The surface this binder covered lay mainly along two helices of its target, a type II toxin-antitoxin RelE/ParE family toxin from Parasutterella. There, aromatic and small nonpolar side chains sat among charged ones.

The target sequence was: MDKVKTSLIEAEKGSQLFEIEFANQKALDELVMLPTAIRAKCFYLLERMKVDGPNLGEPFTKKIAGTGSLFEIRAKALEGIGRCIYCVCVQKRIVILHSFVKKTQKTPAKNLEIALKRYKEFINDNY

The starting design, a 78-residue minibinder, was: QSAREIYRELFLNIFKRVYSFVKGGKKGSPAFRRLLRSLKRNHPDIYDFAIAFVKAIDDDDDDDDDDDDDDDKKKKKQ

Predicted starting complex, target first:
Amino acid sequence: MDKVKTSLIEAEKGSQLFEIEFANQKALDELVMLPTAIRAKCFYLLERMKVDGPNLGEPFTKKIAGTGSLFEIRAKALEGIGRCIYCVCVQKRIVILHSFVKKTQKTPAKNLEIALKRYKEFINDNY
Amino acid sequence: QSAREIYRELFLNIFKRVYSFVKGGKKGSPAFRRLLRSLKRNHPDIYDFAIAFVKAIDDDDDDDDDDDDDDDKKKKKQ
């Protein structure tokens, strides 16, 4: 009997259950303080990721080129476009690193620098 | 406990309640309408969030200008 292949049980429980973590208190506060409609879209996408997994795919999530480990949520809403940079860690953990409102069509290098710094700090503190 | 910490805890607790109604298919229920009325009266910013969250579930719009160039100036030219 294959203990991991009982598909009926998985369908009853959902396919993938991830947990959302925050790199630090600032990362949580940034998300909670986003403009209302952007914040709502971000929380909706995060709840989807907890069940469907961290790679929802474009247009909702995208890998950040050149980083190797970082991804971003793209939250288009009435007030503009929000970004939440995150990584995926072992044991089904989605770690939110930095959230901001996109002022231009590009992710400014400053925001990526903040996320990378928090990523490195999080890894060092937890490993 | 700072004002920011208090707001954060309040918002997250209310979000969990809103999400449970929506996930349970109860966003048309009298109980959810009562929650929304209470939020509009007592925490209007969180009420606005709750309305936006319900709309976000139905709004799968990807027509933004997503000319996304994250390699920002490193290839500058060419």
């Amino acid at each position: 009997m294959d203990k991991v292949k009982t598909s009926l049980i998985e369908a009853e429980k959902g396919s993938q259950l991830f947990e959302i973590e925050f790199a630090n208190q600032k990362a949580l506060d940034e998300l909670v303080m986003l403009p209302t409609a952007i914040r709502a879209k971000c929380f909706y996408l995060l709840e989807r990721m907890k069940v469907d997994g961290p790679n929802l795919g474009e247009p909702f999530t995208k890998k950040i080129a050149g980083t190797g480990s970082l991804f971003e949520i793209r939250a288009k809403a009435l007030e503009g476009i929000g970004r939440c940079i995150y990584c995926v860690c072992v044991q089904k953990r989605i770690v939110i690193l930095h959230s901001f409102v996109k002022k231009t069509q590009k992710t400014p290098a400053k925001n990526l620098e903040i996320a990378l710094k928090r990523y490195k700090e999080f890894i060092n503190d937890n490993y | 406990q700072s004002a920011r910490e208090i707001y954060r805890e309040l918002f997250l607790n209310i979000f969990k309640r809103v999400y449970s109604f929506v996930k349970g298919g109860k966003k048309g229920s009298p109980a959810f309408r009562r929650l929304l009325r209470s939020l509009k009266r007592n925490h209007p910013d969180i009420y606005d969030f709750a309305i936006a969250f319900v709309k976000a579930i139905d709004d799968d719009d990807d027509d933004d200008d997503d000319d996304d160039d994250d390699d920002d100036k490193k290839k500058k030219k060419q």

The binder met this surface with its first and third helices, followed by an aspartate-rich tail. Every structure and change in binding described here was computed, and none was measured. Each candidate was built on the best design so far, the current lead, and compared with it.

We begin in the binder's third helix, with alanine 56 to isoleucine. The alanine had rested against the target's Lys41. What this replacement did, basically, was boost predicted binding, and it entered the current lead. The isoleucine reached target Ala40 and Tyr44 as well, probably filling space that a methyl group left empty, although binder Ala52 and Asp64 lost some packing.

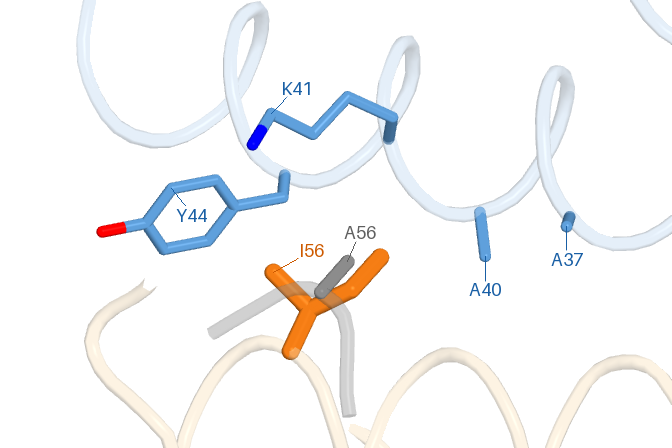
Alanine 56 to isoleucine, with the old side chain gray, the new one orange, and target Ala40, Lys41 and Tyr44 blue. In every panel, a dashed line is a polar contact in that particular model; the text counts only contacts that most of the models share.

The next candidate combined tyrosine 7 to phenylalanine, phenylalanine 53 to methionine and isoleucine 56 to glycine. The tyrosine, in the first helix, had touched target Val32 and Met33 and hydrogen-bonded to Arg39; the other two shared target Ala40 and Tyr44. The predicted binding outlook was strongly negative. No reliable complex emerged, and the missing hydroxyl, ring and branched side chain could each have contributed.

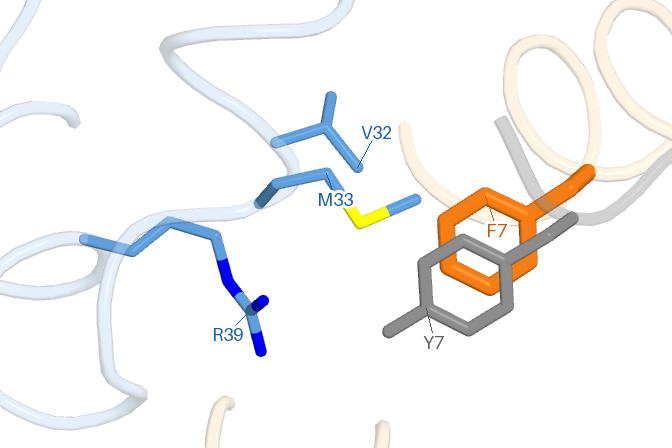
Tyrosine 7 to phenylalanine, beside target Val32, Met33 and Arg39.

Isoleucine 56 to glycine was then paired with arginine 4 to lysine, at a first-helix salt bridge to target Asp29. Set against the current lead, this candidate's modelled binding was judged far worse. The binder shifted, the lysine touched target Asp29 and Met33 without the bridge, and the glycine only grazed Tyr44. Glycine offers little packing and loosens helices, making it a plausible cause.

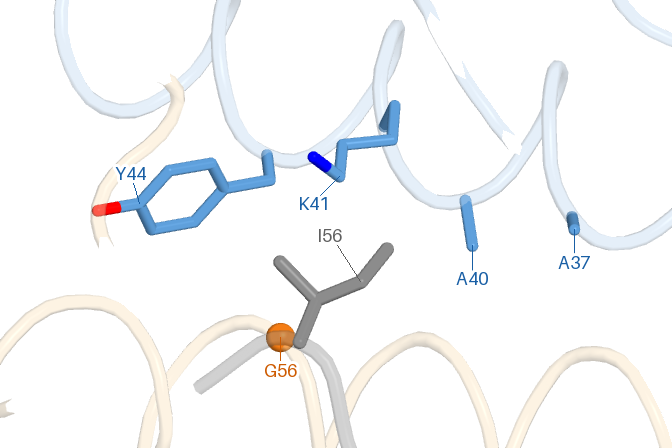
Isoleucine 56 to glycine, beside target Ala40, Lys41 and Tyr44.

Out in the tail came aspartate 68 to leucine and aspartate 70 to alanine. The former had brushed target Lys76 and Ile81; the latter had no regular partner. Carrying both, the binder formed a predicted interaction that roughly matched the current lead's, so neither was kept. Its placement changed, but neither new side chain settled on the target.

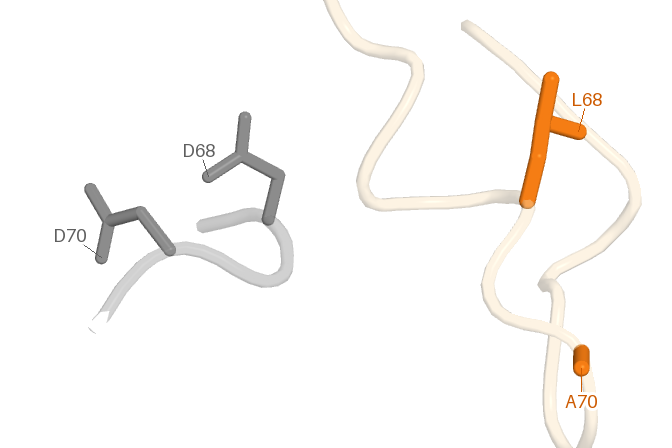
Aspartate 68 to leucine and aspartate 70 to alanine, with the old binder overlaid on the new pose.

Next were phenylalanine 15 to isoleucine and lysine 76 to glutamine. The first-helix ring had lain against target Phe43 and Glu47, while the tail lysine had no lasting contact. The model suggested that the pair left affinity much lower than before. The isoleucine kept only Phe43, and the binder moved, its Arg4 and Tyr7 losing their packing. Perhaps the ring had helped seat the whole helix.

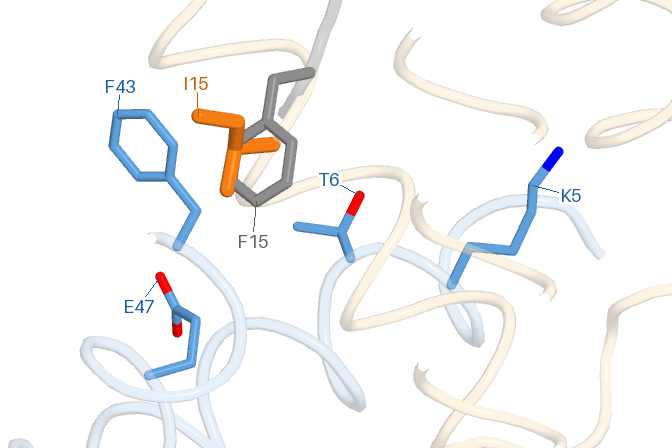
Phenylalanine 15 to isoleucine, beside target Phe43 and Glu47.

Aspartate 65 to asparagine neutralized a tail residue that had skimmed target Pro59 and Lys76. Versus the current lead, predicted binding was about equivalent, and the lead stood. In a shifted pose the asparagine found no stable partner, suggesting that those glancing contacts had mattered little.

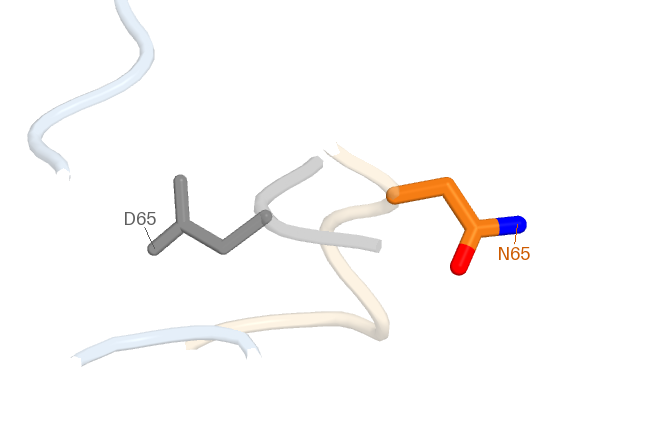
Aspartate 65 to asparagine, with the old binder overlaid on the new pose.

Both contact helices changed with leucine 12 to lysine and phenylalanine 53 to proline. The leucine had met target Leu28 and Phe43, and the phenylalanine target Ala40 and Tyr44. What these did, in essence, was sharply reduce expected binding. The binder could not be placed with confidence, plausibly because a charge had entered a greasy patch and proline had disrupted a helix.

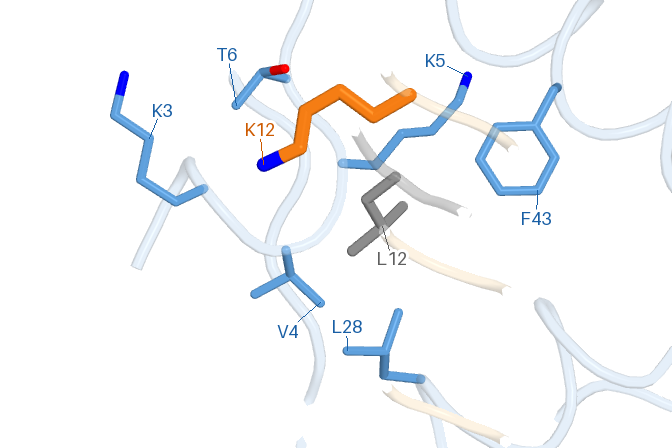
Leucine 12 to lysine, overlaid on the earlier pose near target Leu28 and Phe43.

Then came phenylalanine 11 to glutamate and phenylalanine 49 to tyrosine. These rings, one from each contact helix, had converged on target Arg39 and Phe43. The computed outlook for binding was very poor, with no dependable structure to inspect. Burying a carboxylate is costly, but this pairing could not separate that from the added hydroxyl.

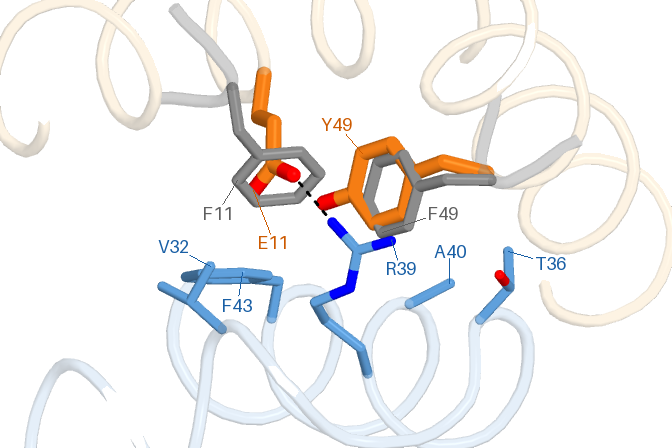
Phenylalanine 11 to glutamate and phenylalanine 49 to tyrosine, beside target Val32, Arg39 and Phe43.

Aspartate 70 to alanine, at an unengaged position, returned alongside aspartate 72 to lysine. Binder Asp72 had formed a salt bridge with target Lys62 while sitting near the like-charged Glu72. Weighed against the current lead, predicted binding was judged about equal, and neither was adopted. Neither new residue held the target, so losing an attraction and a repulsion may have cancelled out. Elsewhere, binder Lys23 reached target Glu12.

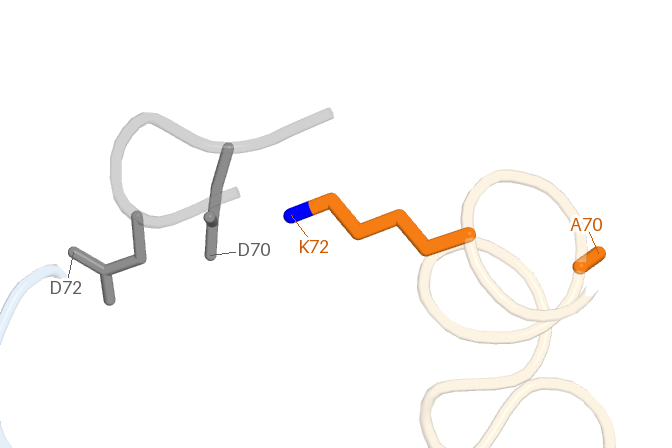
Aspartate 70 to alanine and aspartate 72 to lysine, with the old binder overlaid on the new pose.

Phenylalanine 49 to tyrosine was also tried alone, where the ring had nestled against target Arg39, Ala40 and Phe43. With this replacement, the binder's modelled interaction was far weaker than the current lead's. One hydroxyl was enough to leave no trustworthy pose, suggesting a snug site with no room or partner for it.

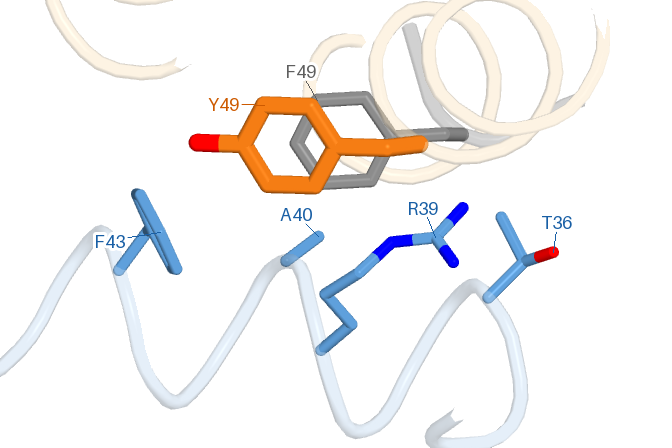
Phenylalanine 49 to tyrosine, beside target Arg39, Ala40 and Phe43.

Leucine 12 to isoleucine came with aspartate 69 to glutamine. The leucine had spanned target Leu28 and Phe43, while the aspartate hardly reached target Ile81 and Lys102. According to the model, affinity ended up lower than before. The isoleucine lost Leu28, perhaps because it branches closer to the backbone, and the glutamine stayed free. A new salt bridge from binder Asp68 to target Arg83 evidently did not compensate.

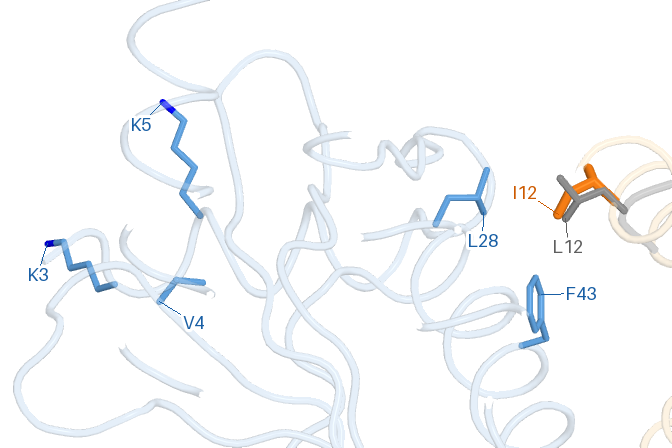
Leucine 12 to isoleucine, beside target Leu28 and Phe43.

Aspartate 64 to tyrosine put a ring where the tail had just grazed target Lys76. Against the current lead, expected binding was much the same, and the aspartate stayed. Yet the tyrosine lay against target Lys41, Pro59, Phe60, Arg74 and Lys76, hydrogen-bonding to the backbone of the last two. The contacts did not explain this outcome.

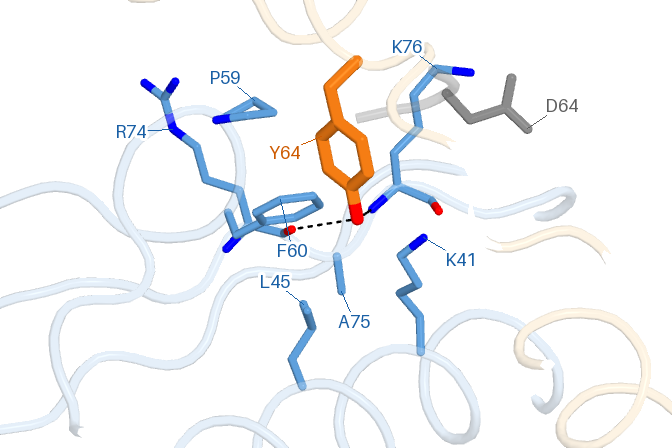
Aspartate 64 to tyrosine, among target Lys41, Phe60, Arg74 and Lys76.

Aspartate 48 to glutamine, in the third helix, and aspartate 71 to glutamine, in the tail, altered faint contacts with target Thr36 and Gln105, respectively. What they did, basically, was leave predicted binding about where it was, and the lead unchanged. The binder shifted, its Gln48 still skimming the target and its Gln71 unattached, so both positions seemed peripheral.

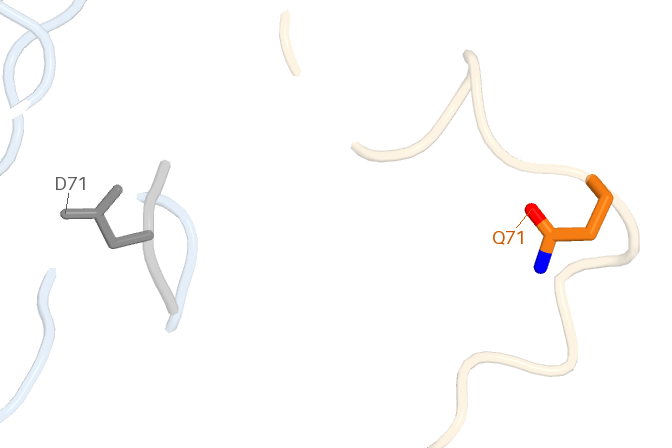
Aspartate 71 to glutamine, with the old binder overlaid on the new pose.

Another candidate joined lysine 16 to asparagine, tyrosine 19 to tryptophan and phenylalanine 53 to alanine. On the target, the lysine had brushed Leu8, the tyrosine had met Glu47, and the phenylalanine had covered Ala40 and Tyr44. The binding forecast was heavily negative, and no convincing arrangement appeared. A cavity left by the phenylalanine was one possible cause, crowding by tryptophan another.

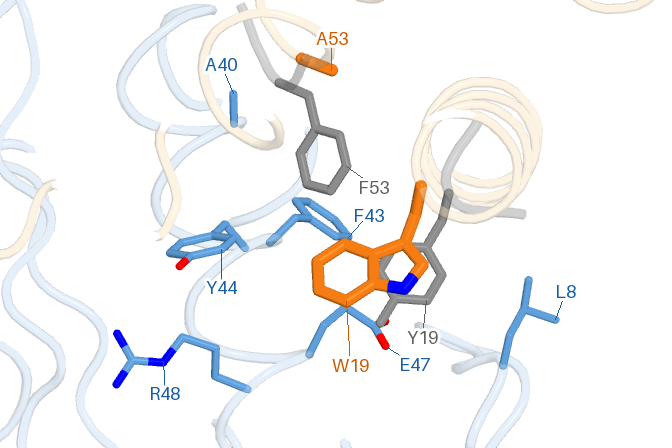
Tyrosine 19 to tryptophan and phenylalanine 53 to alanine, overlaid on the earlier pose near target Ala40, Tyr44 and Glu47.

Phenylalanine 49 to leucine, facing target Arg39, Ala40 and Phe43, was coupled with aspartate 64 to glutamine, at the edge of target Lys76. Compared with the current lead, its computed binding was rated far worse. The pose was uncertain, but since binder position 64 had tolerated tyrosine, suspicion fell on the loss of the flat ring.

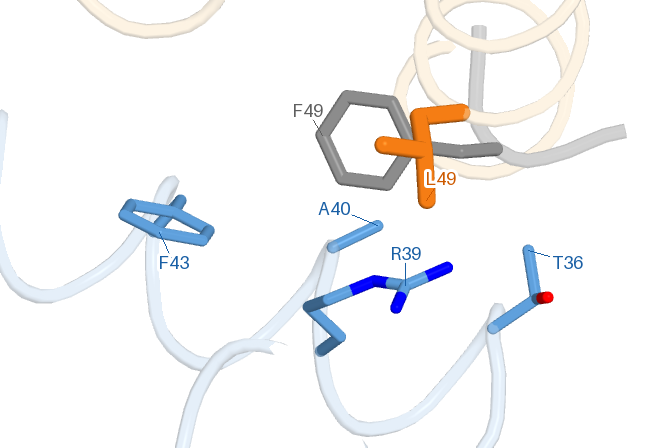
Phenylalanine 49 to leucine, beside target Arg39, Ala40 and Phe43.

Arginine 4 to lysine, phenylalanine 53 to valine and aspartate 68 to tryptophan followed. On the target, the arginine had paired with Asp29, the ring had met Ala40 and Tyr44, and the aspartate had grazed Lys76 and Ile81. Carrying all three, the binder formed a much weaker predicted interaction than the current lead. The lysine kept the salt bridge, but the valine lost Tyr44, and the binder shifted, shedding first-helix contacts. The tryptophan spread across target Glu58 to Lys62 and beyond, apparently without making up for those losses.

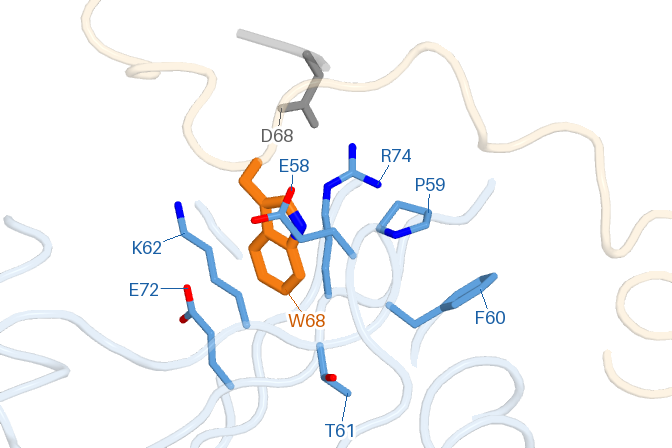
Aspartate 68 to tryptophan near target Pro59, Phe60 and Arg74, with the old binder overlaid on the new pose.

Arginine 4 to tyrosine, phenylalanine 11 to valine and phenylalanine 49 to leucine arrived together. The arginine had bridged to target Asp29, and the rings had covered target Val32, Arg39, Ala40 and Phe43. The model put affinity far lower than before and offered no reliable pose. The smaller side chains probably underfilled the centre of the interface, and tyrosine could not supply the charge.

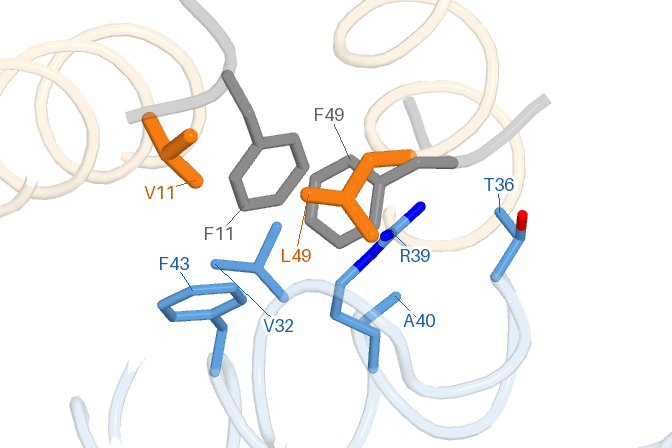
Phenylalanine 11 to valine and phenylalanine 49 to leucine, beside target Val32, Arg39 and Phe43.

Around the end of the third helix came isoleucine 57 to valine and aspartate 61 to glycine. The isoleucine had touched target Tyr44, and the aspartate had no consistent partner. Versus the current lead, predicted binding was stronger, and both were carried forward. The valine retained Tyr44, the glycine brushed target Lys41, Tyr44 and Phe60, and binder Asp60 gained a backbone hydrogen bond to that tyrosine. Less bulk and more flexibility may have allowed the accompanying shift in pose.

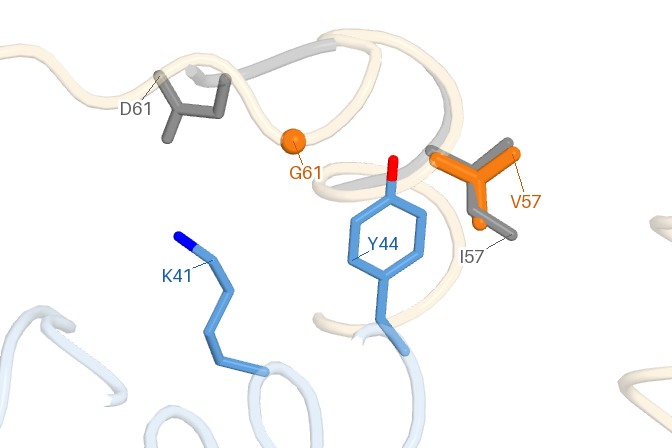
Isoleucine 57 to valine and aspartate 61 to glycine, beside target Lys41 and Tyr44.

The first helix then received glutamate 9 to aspartate, phenylalanine 15 to tyrosine and tyrosine 19 to leucine. The glutamate had been unengaged, while both rings had leaned on target Glu47, and the phenylalanine on Phe43 too. What the trio did was boost predicted binding, giving a new current lead. Binder Tyr15 kept Phe43 and hydrogen-bonded to Glu47, binder Leu19 still touched that glutamate, and binder Asp9 stayed free. As the pose adjusted, binder Lys23 formed a salt bridge with target Glu47. Polar partners for that carboxylate likely helped, though no replacement was tested alone.

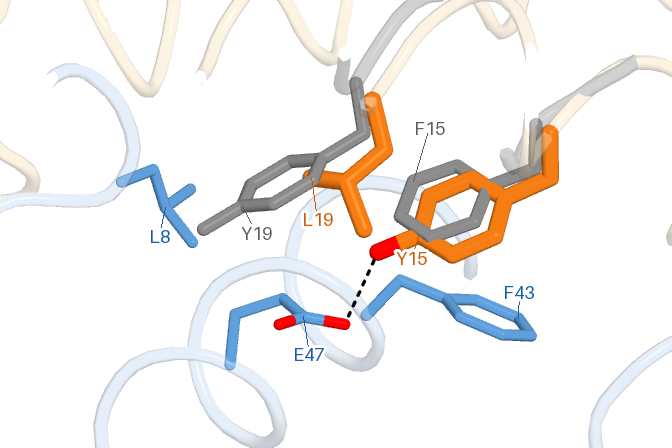
Phenylalanine 15 to tyrosine and tyrosine 19 to leucine, beside target Phe43 and Glu47.

That candidate was the best overall, carrying Asp9, Tyr15, Leu19, Ile56, Val57 and Gly61. It was predicted to bind far better than the start, through a confidently modelled interface.

Its sequence was: QSAREIYRDLFLNIYKRVLSFVKGGKKGSPAFRRLLRSLKRNHPDIYDFAIAFVKIVDDDGDDDDDDDDDDDKKKKKQ

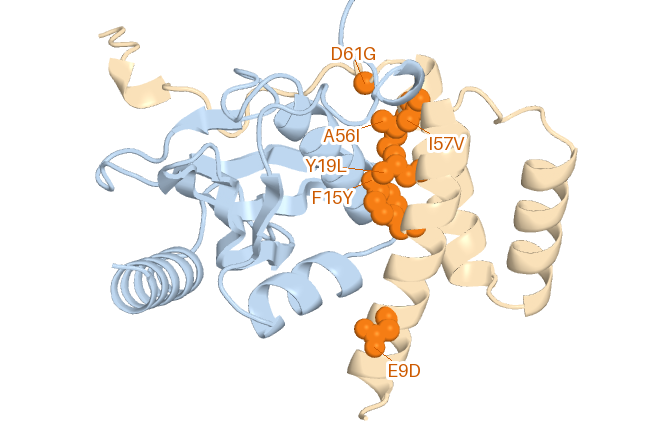
The whole final complex, with the target pale blue, the binder pale orange, and side chains that differ from the start as orange spheres.

So what did this target want? The predictions favored a nonpolar core, with binder Phe11, Phe49 and Phe53 covering target Val32, Arg39, Ala40, Phe43 and Tyr44. The evidence was cleanest for binder Phe49, since the other two changed only in combinations. They also favored isoleucine over alanine at binder position 56, probably leucine at 12, and the pairing of valine at 57 with glycine at 61.

Around that core, the favored design matched the target's charges. Binder Arg4 and Arg8 lay at target Asp29, binder Tyr7 hydrogen-bonded to target Arg39, and binder Tyr15 and Lys23 engaged target Glu47. In the tail, binder Asp66 and Asp68 paired with target Arg74, although changes confined to positions 64 through 72 made little predicted difference, even when they added contacts. The predictions argued against a hydroxyl at binder position 49 and, on the evidence of combined replacements, against shrinking the core rings, putting charges among them, or placing glycine or proline within the third helix.